# Substitutions in a nanobody designed against a halobacterial DUF2249 protein

The starting design is a 119-residue nanobody (VHH) that meets its target, a DUF2249 domain-containing protein from Halobacteria, with all three binding loops (CDRs). All structures and outcomes here are computed predictions, untested by experiment.

Target sequence: MEPSMLDRTDAPTDRPTDHLDVRSLGPPEPLQRTLERLAELPDETVLLQRNDRVPRFLFPKLDDRGYAYETLERDDDVVTAIWKP

Starting design: EVQLVESGGGLVQPGGSLRLSCAASGFYFRNFPMSWVRQAPGKGLEWVATITARGRRTDYVDSVKGRFTISRDNAKKSLYLQMNSLRAEDTAVYYCARGFASEGNFRYRGQGTLVTVSS

Predicted complex (target, then binder):
């Protein structure tokens, strides 16, 4: 499922993926955990953040750090793919 | 709040062309895939086309391939649909939508613009 979801985005589909589910976390944990995970991941890894809402406060932080990203809204969740271009 | 405003619809003869526009505001437009969907009189909603956030990928329903082109301008927060070789069956209200509306998720769409293809 996750690789076919990436086919619906600009994310590279030939890189490793990592998953972070923040739906059970309250602010500011979703933002903090996401940034911490990105700092730890290899540059080639695409992070898939699963949230219960659009993580709008994350976007400026990703811009500042040079990440590309794209958000998919699904019936049950919101997934943001995050990667180094 | 999320706003999507479609424009550019009208009456056109078969074989004609129209260019639809959608102005977006209230969200980070450049971060989301965008879709066009349409609703013919008395019919359900039909997905027409989708473009990824930065435009690297596009996809179309088979009935419009080769005739319609979806595009976007992220600096202008605008989505477009160039419709060529229009046919009577293209008559519909066309909606701009955030995300992949083909999955039945129309939470964020505009009010629509009417395209009528008739002699």
């Amino acid at each position: 499922m996750e690789p076919s979801m990436l086919d619906r985005t600009d994310a590279p589909t030939d890189r490793p993926t990592d998953h972070l589910d923040v739906r059970s976390l309250g602010p500011p944990e979703p933002l903090q955990r996401t940034l911490e995970r990105l700092a730890e991941l290899p540059d080639e890894t695409v992070l898939l953040q699963r949230n219960d809402r659009v993580p709008r406060f994350l976007f400026p932080k990703l811009d500042d750090r040079g990440y590309a990203y794209e958000t998919l809204e699904r019936d049950d969740d919101v997934v943001t793919a995050i990667w180094k271009p | 709040e999320v706003q999507l405003v479609e424009s550019g619809g009208g009456l056109v003869q078969p074989g004609g062309s129209l260019r639809l526009s959608c102005a977006a505001s209230g969200f980070y437009f450049r971060n989301f895939p965008m879709s066009w969907v349409r609703q013919a009189p008395g019919k359900g909603l039909e997905w027409v086309a989708t473009i990824t956030a930065r435009g690297r990928r596009t996809d179309y329903v088979d009935s419009v391939k080769g005739r319609f082109t979806i595009s976007r301008d992220n600096a202008k927060k605008s989505l477009y649909l160039q419709m060529n070789s229009l046919r009577a069956e293209d008559t519909a209200v066309y909606y701009c939508a955030r995300g992949f509306a083909s999955e039945g998720n129309f939470r964020y769409r505009g009010q629509g613009t009417l395209v009528t293809v008739s002699s």

Numbering is sequential along each chain and follows no antibody scheme. CDR1 lies against the target strand from Tyr69 to Glu73 and the helix bearing Phe59, Pro60 and Asp63. CDR2 hydrogen-bonds mainly to the target segment from Asp7 to Asp10, while CDR3 forms salt bridges with target Arg8 and Glu73. Each mutant is compared with its parent, the best design up to that point.

## Asn31 to Val, Arg54 to Gly and Arg57 to Lys

These substitutions probably improve binding greatly. Val31 keeps the backbone hydrogen bond with target Thr71 and extends its packing from target Tyr69 to Phe59 and Thr71. Gly54 gives up the arginine's bond to the target Tyr69 backbone, while Lys57 preserves those to the target backbone at Asp7 and Thr9. Better nonpolar packing at position 31 may contribute, but no single change is isolated. This mutant becomes the parent.

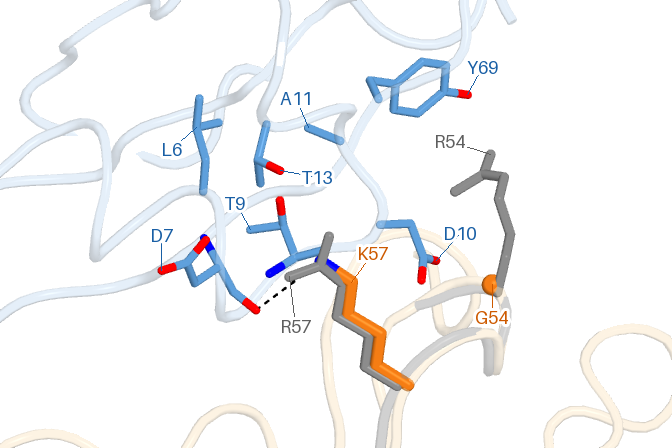
Arg57 to Lys and Arg54 to Gly near target Asp7, Thr9, Asp10 and Tyr69, with old side chains gray, new ones orange and target residues blue. Throughout, dashed lines are the polar contacts of just the one model drawn; some don't hold up in repeat predictions, and the text doesn't count them.

## Arg98 to Phe

With phenylalanine at this CDR3 position, interaction with the target is expected to be essentially unaffected. The salt bridge to target Glu73 disappears, and the ring only grazes that residue. New backbone hydrogen bonds from binder Phe100 and Ser102 to the target around Glu73 and Asp75 may compensate. The parent keeps Arg98.

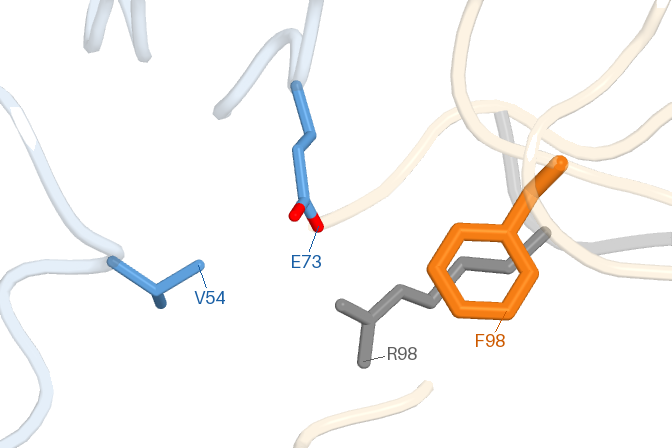
Arg98 to Phe beside target Val54 and Glu73.

## Gly54 to Asn

For this CDR2 substitution, the predicted outcome is a loss of affinity. Asn54 makes the same backbone hydrogen bond to target Asp10 as glycine, and binder Ala53 adds another, so the contacts do not explain the loss. Gly54 stays.

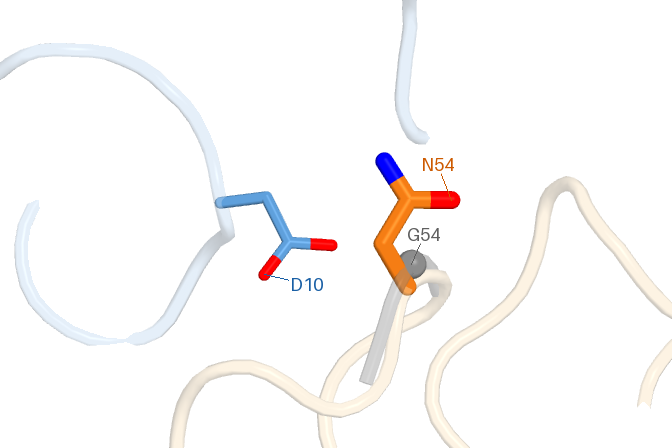
Gly54 to Asn beside target Asp10.

## Phe32 to Leu, Thr52 to Tyr and Lys57 to Arg

According to the prediction, this mutant binds far worse than the parent, and it cannot be placed reliably on the target. In the parent, Phe32 rests against target Val54, Thr71 and Glu73, and Thr52 hydrogen-bonds to target Asp10. Leucine may underfill the first site and tyrosine crowd the second. Arg57, accommodated in the starting design, seems a less likely cause. None is kept.

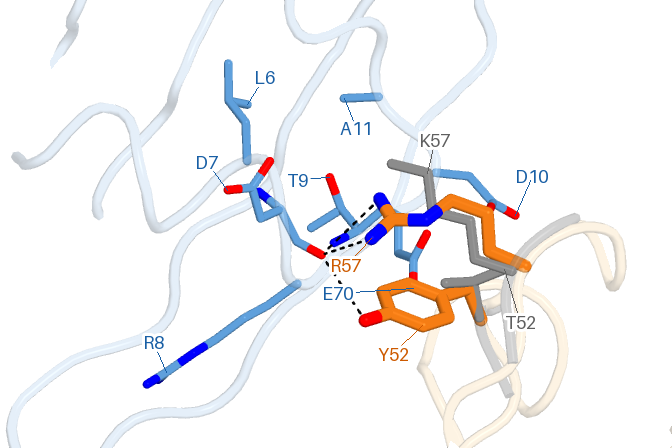
Thr52 to Tyr and Lys57 to Arg near target Asp7, Arg8, Thr9 and Asp10.

## Phe100 to Asp

As a result of this CDR3 substitution, predicted affinity increases. Phe100 lies against target Arg8 and Leu72, whereas Asp100 forms a salt bridge with Arg8. The same arginine gains a salt bridge from binder Asp59, a hydrogen bond from Ser102 and packing from Glu103. Its positive charge appears better served by acidic and polar neighbours than by an aromatic ring. Asp100 is carried forward.

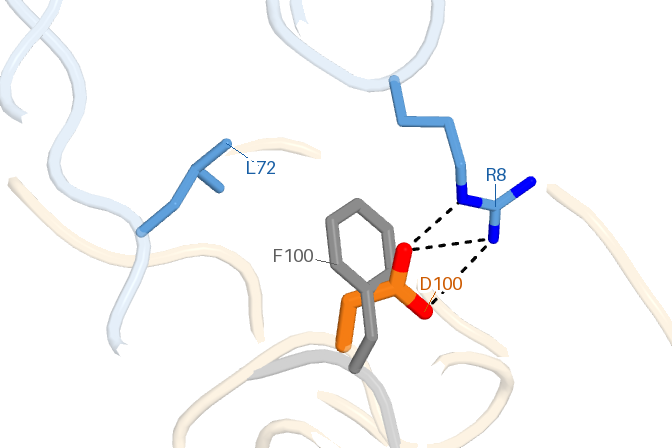
Phe100 to Asp beside target Arg8 and Leu72.

## Arg56 to Ala, Arg98 to His and Ser102 to Met

This combination probably impairs binding severely. Ala56 retains the backbone hydrogen bond to target Asp10 but loses the packing against it. His98 replaces the salt bridge to target Glu73 with a hydrogen bond, and Met102 leans on target Arg8 where serine made a hydrogen bond. Poorer polar pairing with these charged residues may add up, although the individual shares are unknown. The parent is retained.

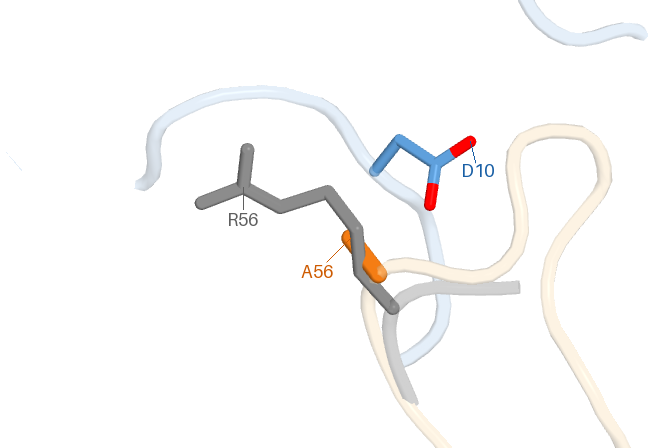
Arg56 to Ala beside target Asp10.

## Gly54 to Arg

With arginine restored at position 54, the interaction is expected to stay about the same. The backbone hydrogen bond to target Asp10 persists, and new packing against target Asp10 and Ala68 brings no evident benefit. Since this large side chain is tolerated, bulk alone is unlikely to explain the asparagine result. Gly54 remains.

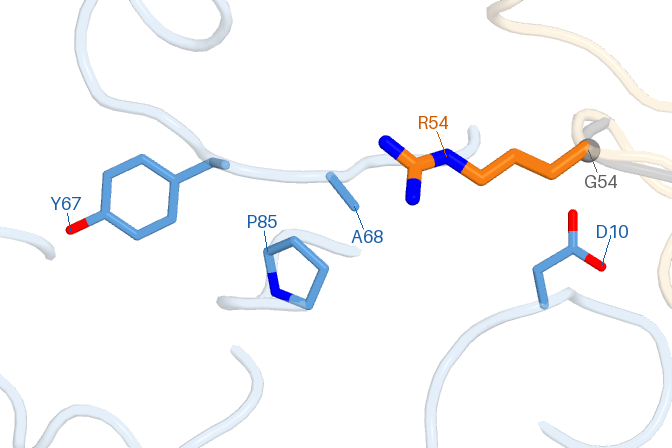
Gly54 to Arg near target Asp10, Tyr67 and Ala68.

## Tyr28 to Phe

The predicted outcome of this CDR1 substitution is no appreciable change in affinity. Either ring sits against the target's Arg56 and Phe59, which suggests that the tyrosine hydroxyl adds little. The parent keeps Tyr28.

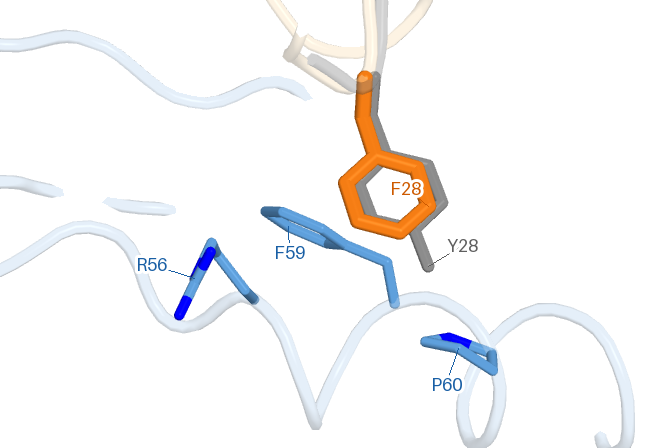
Tyr28 to Phe beside target Arg56, Phe59 and Pro60.

## Arg30 to Lys, Pro33 to Tyr and Gly54 to Arg

This mutant is predicted to bind much more weakly than the parent, and its position on the target is uncertain. In the parent, Arg30 forms a salt bridge with target Asp63, and Pro33 fits against target Glu70 and Leu72. Lysine preserves the charge and Arg54 alone is neutral, so the bulky Tyr33 is the likeliest cause, though it is not isolated here. All three are dropped.

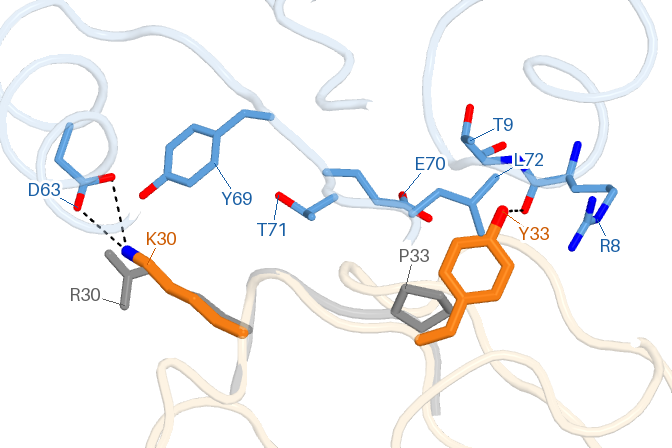
Pro33 to Tyr and Arg30 to Lys near target Asp63, Tyr69, Glu70 and Leu72.

## Lys57 to Asp

As a result of this charge reversal in CDR2, computed affinity falls sharply. Lys57 donates hydrogen bonds to the target backbone at Asp7 and Thr9 and lies against Thr9. Aspartate is shorter, cannot donate those bonds and hardly reaches the target. Its charge probably also suits this acidic segment poorly. Lys57 stays.

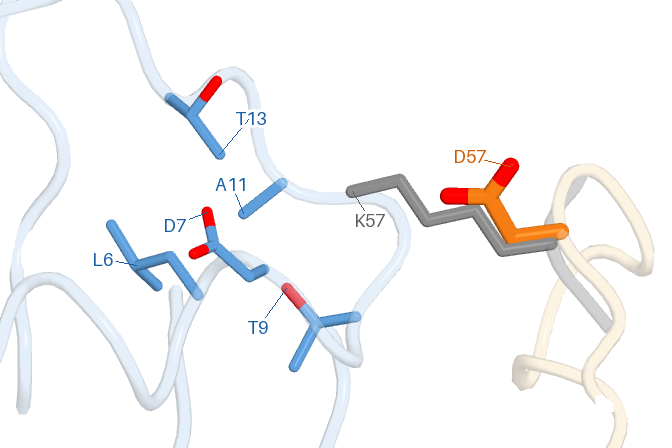
Lys57 to Asp near target Leu6, Asp7 and Thr9.

## Arg56 to Asp

This CDR2 substitution probably impairs binding greatly, and no dependable bound arrangement emerges. In the parent, Arg56 lies against target Asp10 and hydrogen-bonds to it through the backbone. Aspartate would bring a negative charge close to that carboxylate, making repulsion a plausible explanation. The binder keeps Arg56.

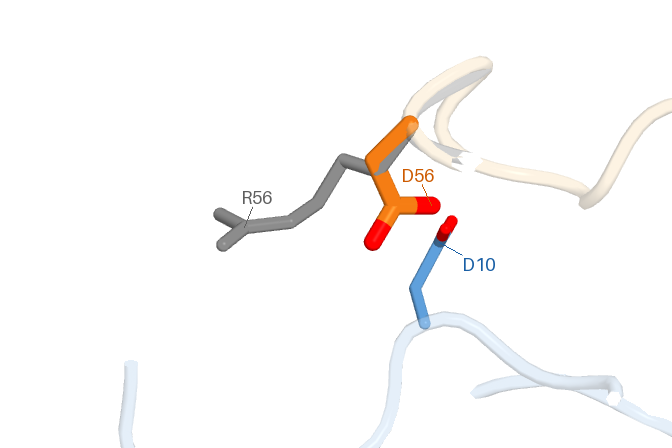
Arg56 to Asp beside target Asp10, with the mutant laid onto the parent's pose.

## Phe32 to Lys, Pro33 to Tyr and Thr50 to Glu

With these substitutions, interaction is expected to be strongly disfavoured, and the mutant's contacts cannot be assigned with confidence. In the parent, Phe32 and Pro33 together cover the target strand from Glu70 to Glu73, while Thr50 only brushes target Arg8. Adding charge and bulk to the nonpolar CDR1 pair may spoil its fit, but an effect of Glu50 cannot be excluded. The parent is unchanged.

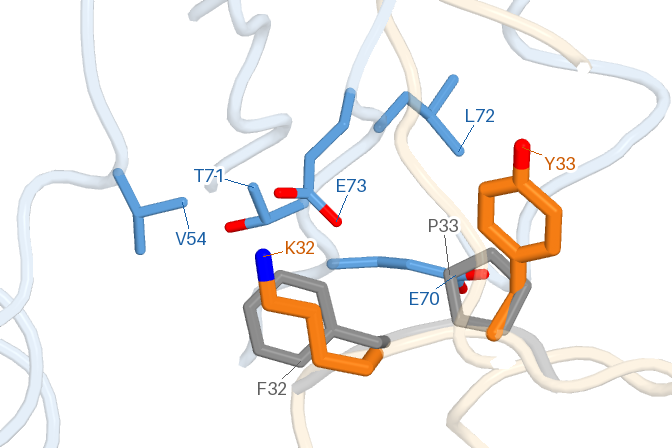
Phe32 to Lys and Pro33 to Tyr, laid onto the parent's pose, near target Val54 and Glu70 to Glu73.

## Val31 to Ala

For this CDR1 substitution, the predicted outcome is a gain of affinity. Alanine gives up valine's packing against target Thr71 but keeps the backbone hydrogen bond to it, and still touches target Phe59 and Tyr69. Binder Tyr28 gains contact with target Pro60. The smaller side chain may let the loop settle more comfortably against the strand and helix. Ala31 is carried forward.

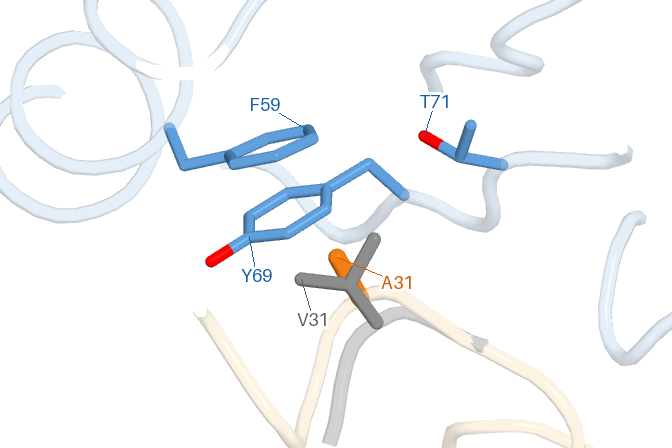
Val31 to Ala beside target Phe59, Tyr69 and Thr71.

## Ala31 to His, Phe32 to Leu and Asn105 to Asp

According to the prediction, this mutant binds far worse than the parent. His31 adds a hydrogen bond to target Tyr69, but Leu32 loses the ring's contacts with target Val54 and Phe59. In CDR3, Asp105 places a negative charge near target Asp75, where asparagine made little contact. Lost packing, repulsion and crowding at position 31 could all contribute. None is kept.

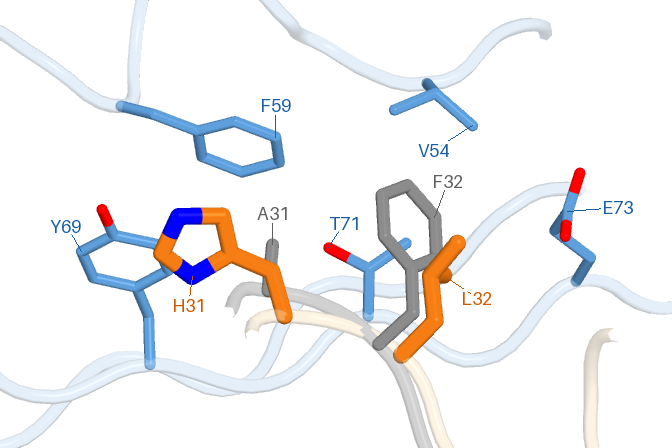
Ala31 to His and Phe32 to Leu near target Val54, Phe59, Tyr69 and Thr71.

## Ala31 to Gln

As a result of this substitution, modelled affinity decreases. Gln31 adds packing and a hydrogen bond with target Thr71. However, binder Tyr28 trades contact with target Pro60 for Tyr69, and binder Thr52 loses its packing against target Asp10. The longer side chain may disturb how the binder sits, consistent with alanine outranking valine. Ala31 stays.

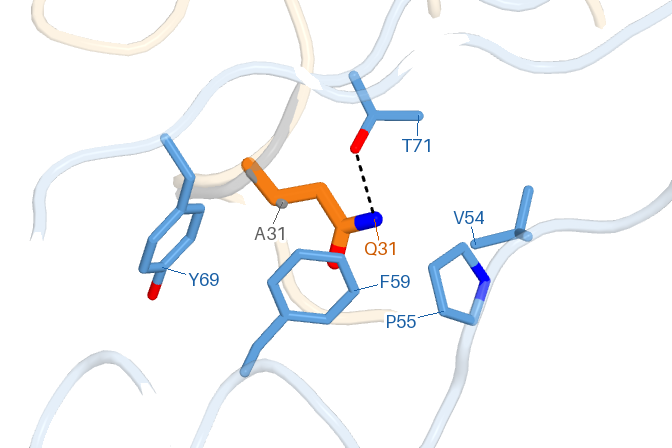
Ala31 to Gln near target Phe59, Tyr69 and Thr71.

## Pro33 to Tyr

On its own, this substitution probably impairs binding severely. Tyr33 still touches target Leu72 but loses proline's contact with target Glu70. Target Arg8 also loses its salbridge partner, binder Asp59, and its packing with binder Glu103. The site appears to need proline's compact shape or rigidity, and this change could suffice to explain both earlier mutants containing it. Pro33 is retained.

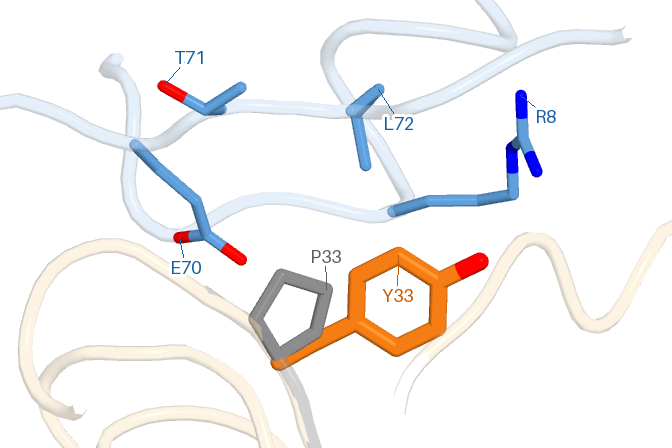
Pro33 to Tyr near target Arg8, Glu70 and Leu72.

## Tyr28 to Thr

With threonine at position 28, the interaction is expected to be largely unaffected. Thr28 still touches target Phe59 but lacks the tyrosine's contact with target Pro60 and its hydrogen bond to Asp63. Together with the phenylalanine result, this suggests that neither the ring nor that bond is essential. Tyr28 remains.

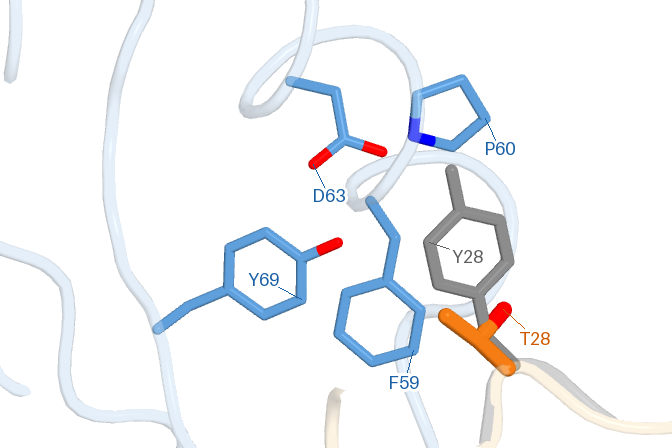
Tyr28 to Thr near target Phe59, Pro60 and Asp63.

## Tyr28 to Asp, Ala31 to His and Thr52 to Phe

The predicted outcome is a large loss of affinity. Asp28 and His31 both hydrogen-bond to target Tyr69, but Asp28 sits near the like charge of target Asp63. Phe52 lies against target Arg8 and Thr9 and loses threonine's hydrogen bond to Asp10. Binder Arg56 exchanges its backbone bond and packing with that aspartate for a salt bridge. Repulsion, crowding and a rearranged CDR2 are all plausible causes. The parent is retained.

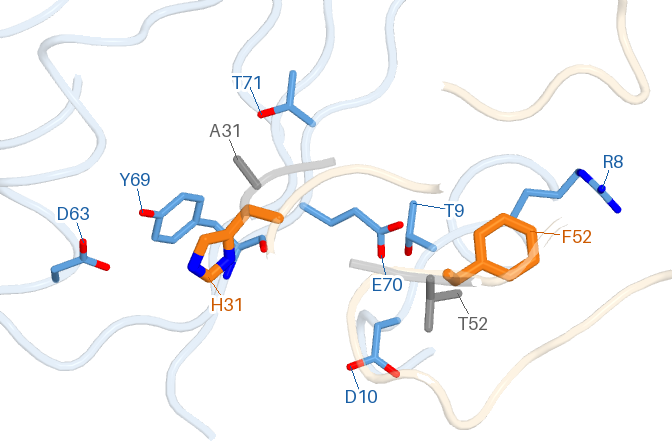
Ala31 to His and Thr52 to Phe near target Arg8, Thr9, Asp10, Tyr69 and Thr71.

## Arg30 to Leu, Ala53 to Arg and Lys57 to Val

This mutant is predicted to bind worse than the parent. Leu30 loses the salt bridge to target Asp63, and Val57 loses the hydrogen bonds to the target backbone at Asp7 and Thr9. Arg53 keeps alanine's contacts with target Glu70 and also reaches Asp10 and Tyr69, which may partly offset the losses. None is carried forward.

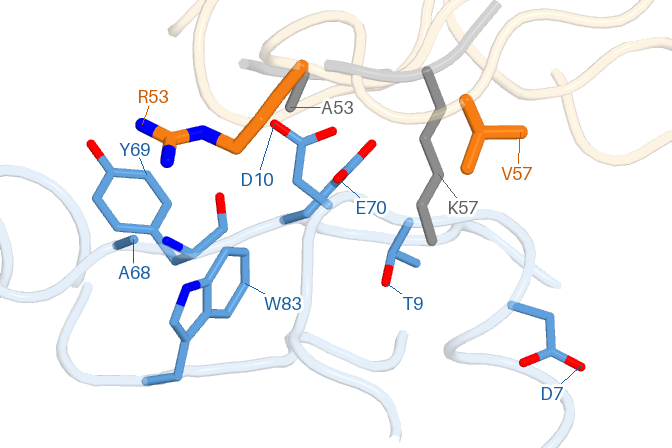
Ala53 to Arg and Lys57 to Val near target Asp7, Thr9, Asp10, Tyr69 and Glu70.

## The highest-ranked design

The best design of the series carries Asn31 to Ala, Arg54 to Gly, Arg57 to Lys and Phe100 to Asp. It is predicted to bind far better than the starting design, and its interface is modelled with confidence.

Final design: EVQLVESGGGLVQPGGSLRLSCAASGFYFRAFPMSWVRQAPGKGLEWVATITAGGRKTDYVDSVKGRFTISRDNAKKSLYLQMNSLRAEDTAVYYCARGDASEGNFRYRGQGTLVTVSS

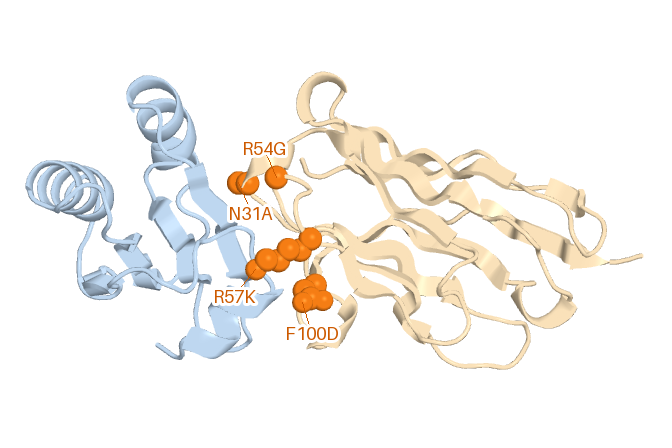
The whole final complex, with the target pale blue, the binder pale orange and side chains that differ from the start as orange spheres.

## What this target wants from a binder

Along the target strand, the predictions favour a close-fitting, nonpolar CDR1. Binder position 31 does best with a small side chain, alanine, while its backbone pairs with target Thr71. Proline is strongly preferred to tyrosine at 33. Phe32 packs broadly and Arg30 pairs with target Asp63, although both are replaced only in combination with other changes.

Around target Asp7 to Asp10, the predictions favour hydrogen-bond donors and positive charge in CDR2: Arg56, Lys57 and, on less direct evidence, the small Thr52. Target Arg8 calls for the opposite charge, supplied by binder Asp100 together with Asp59 and Glu103 and supported by Ser102.

Other binder positions allow more freedom. Position 28 accepts phenylalanine or threonine, 98 accepts phenylalanine (tested alongside Phe100), and 54 accepts glycine or arginine but fares worse with asparagine. The predictions disfavour aspartate at 56 or 57 and larger side chains at 31 or 33. Less certainly, they also argue against aromatic rings at 52 and against acidic residues at 28 or 105, which face target Asp63 and Asp75.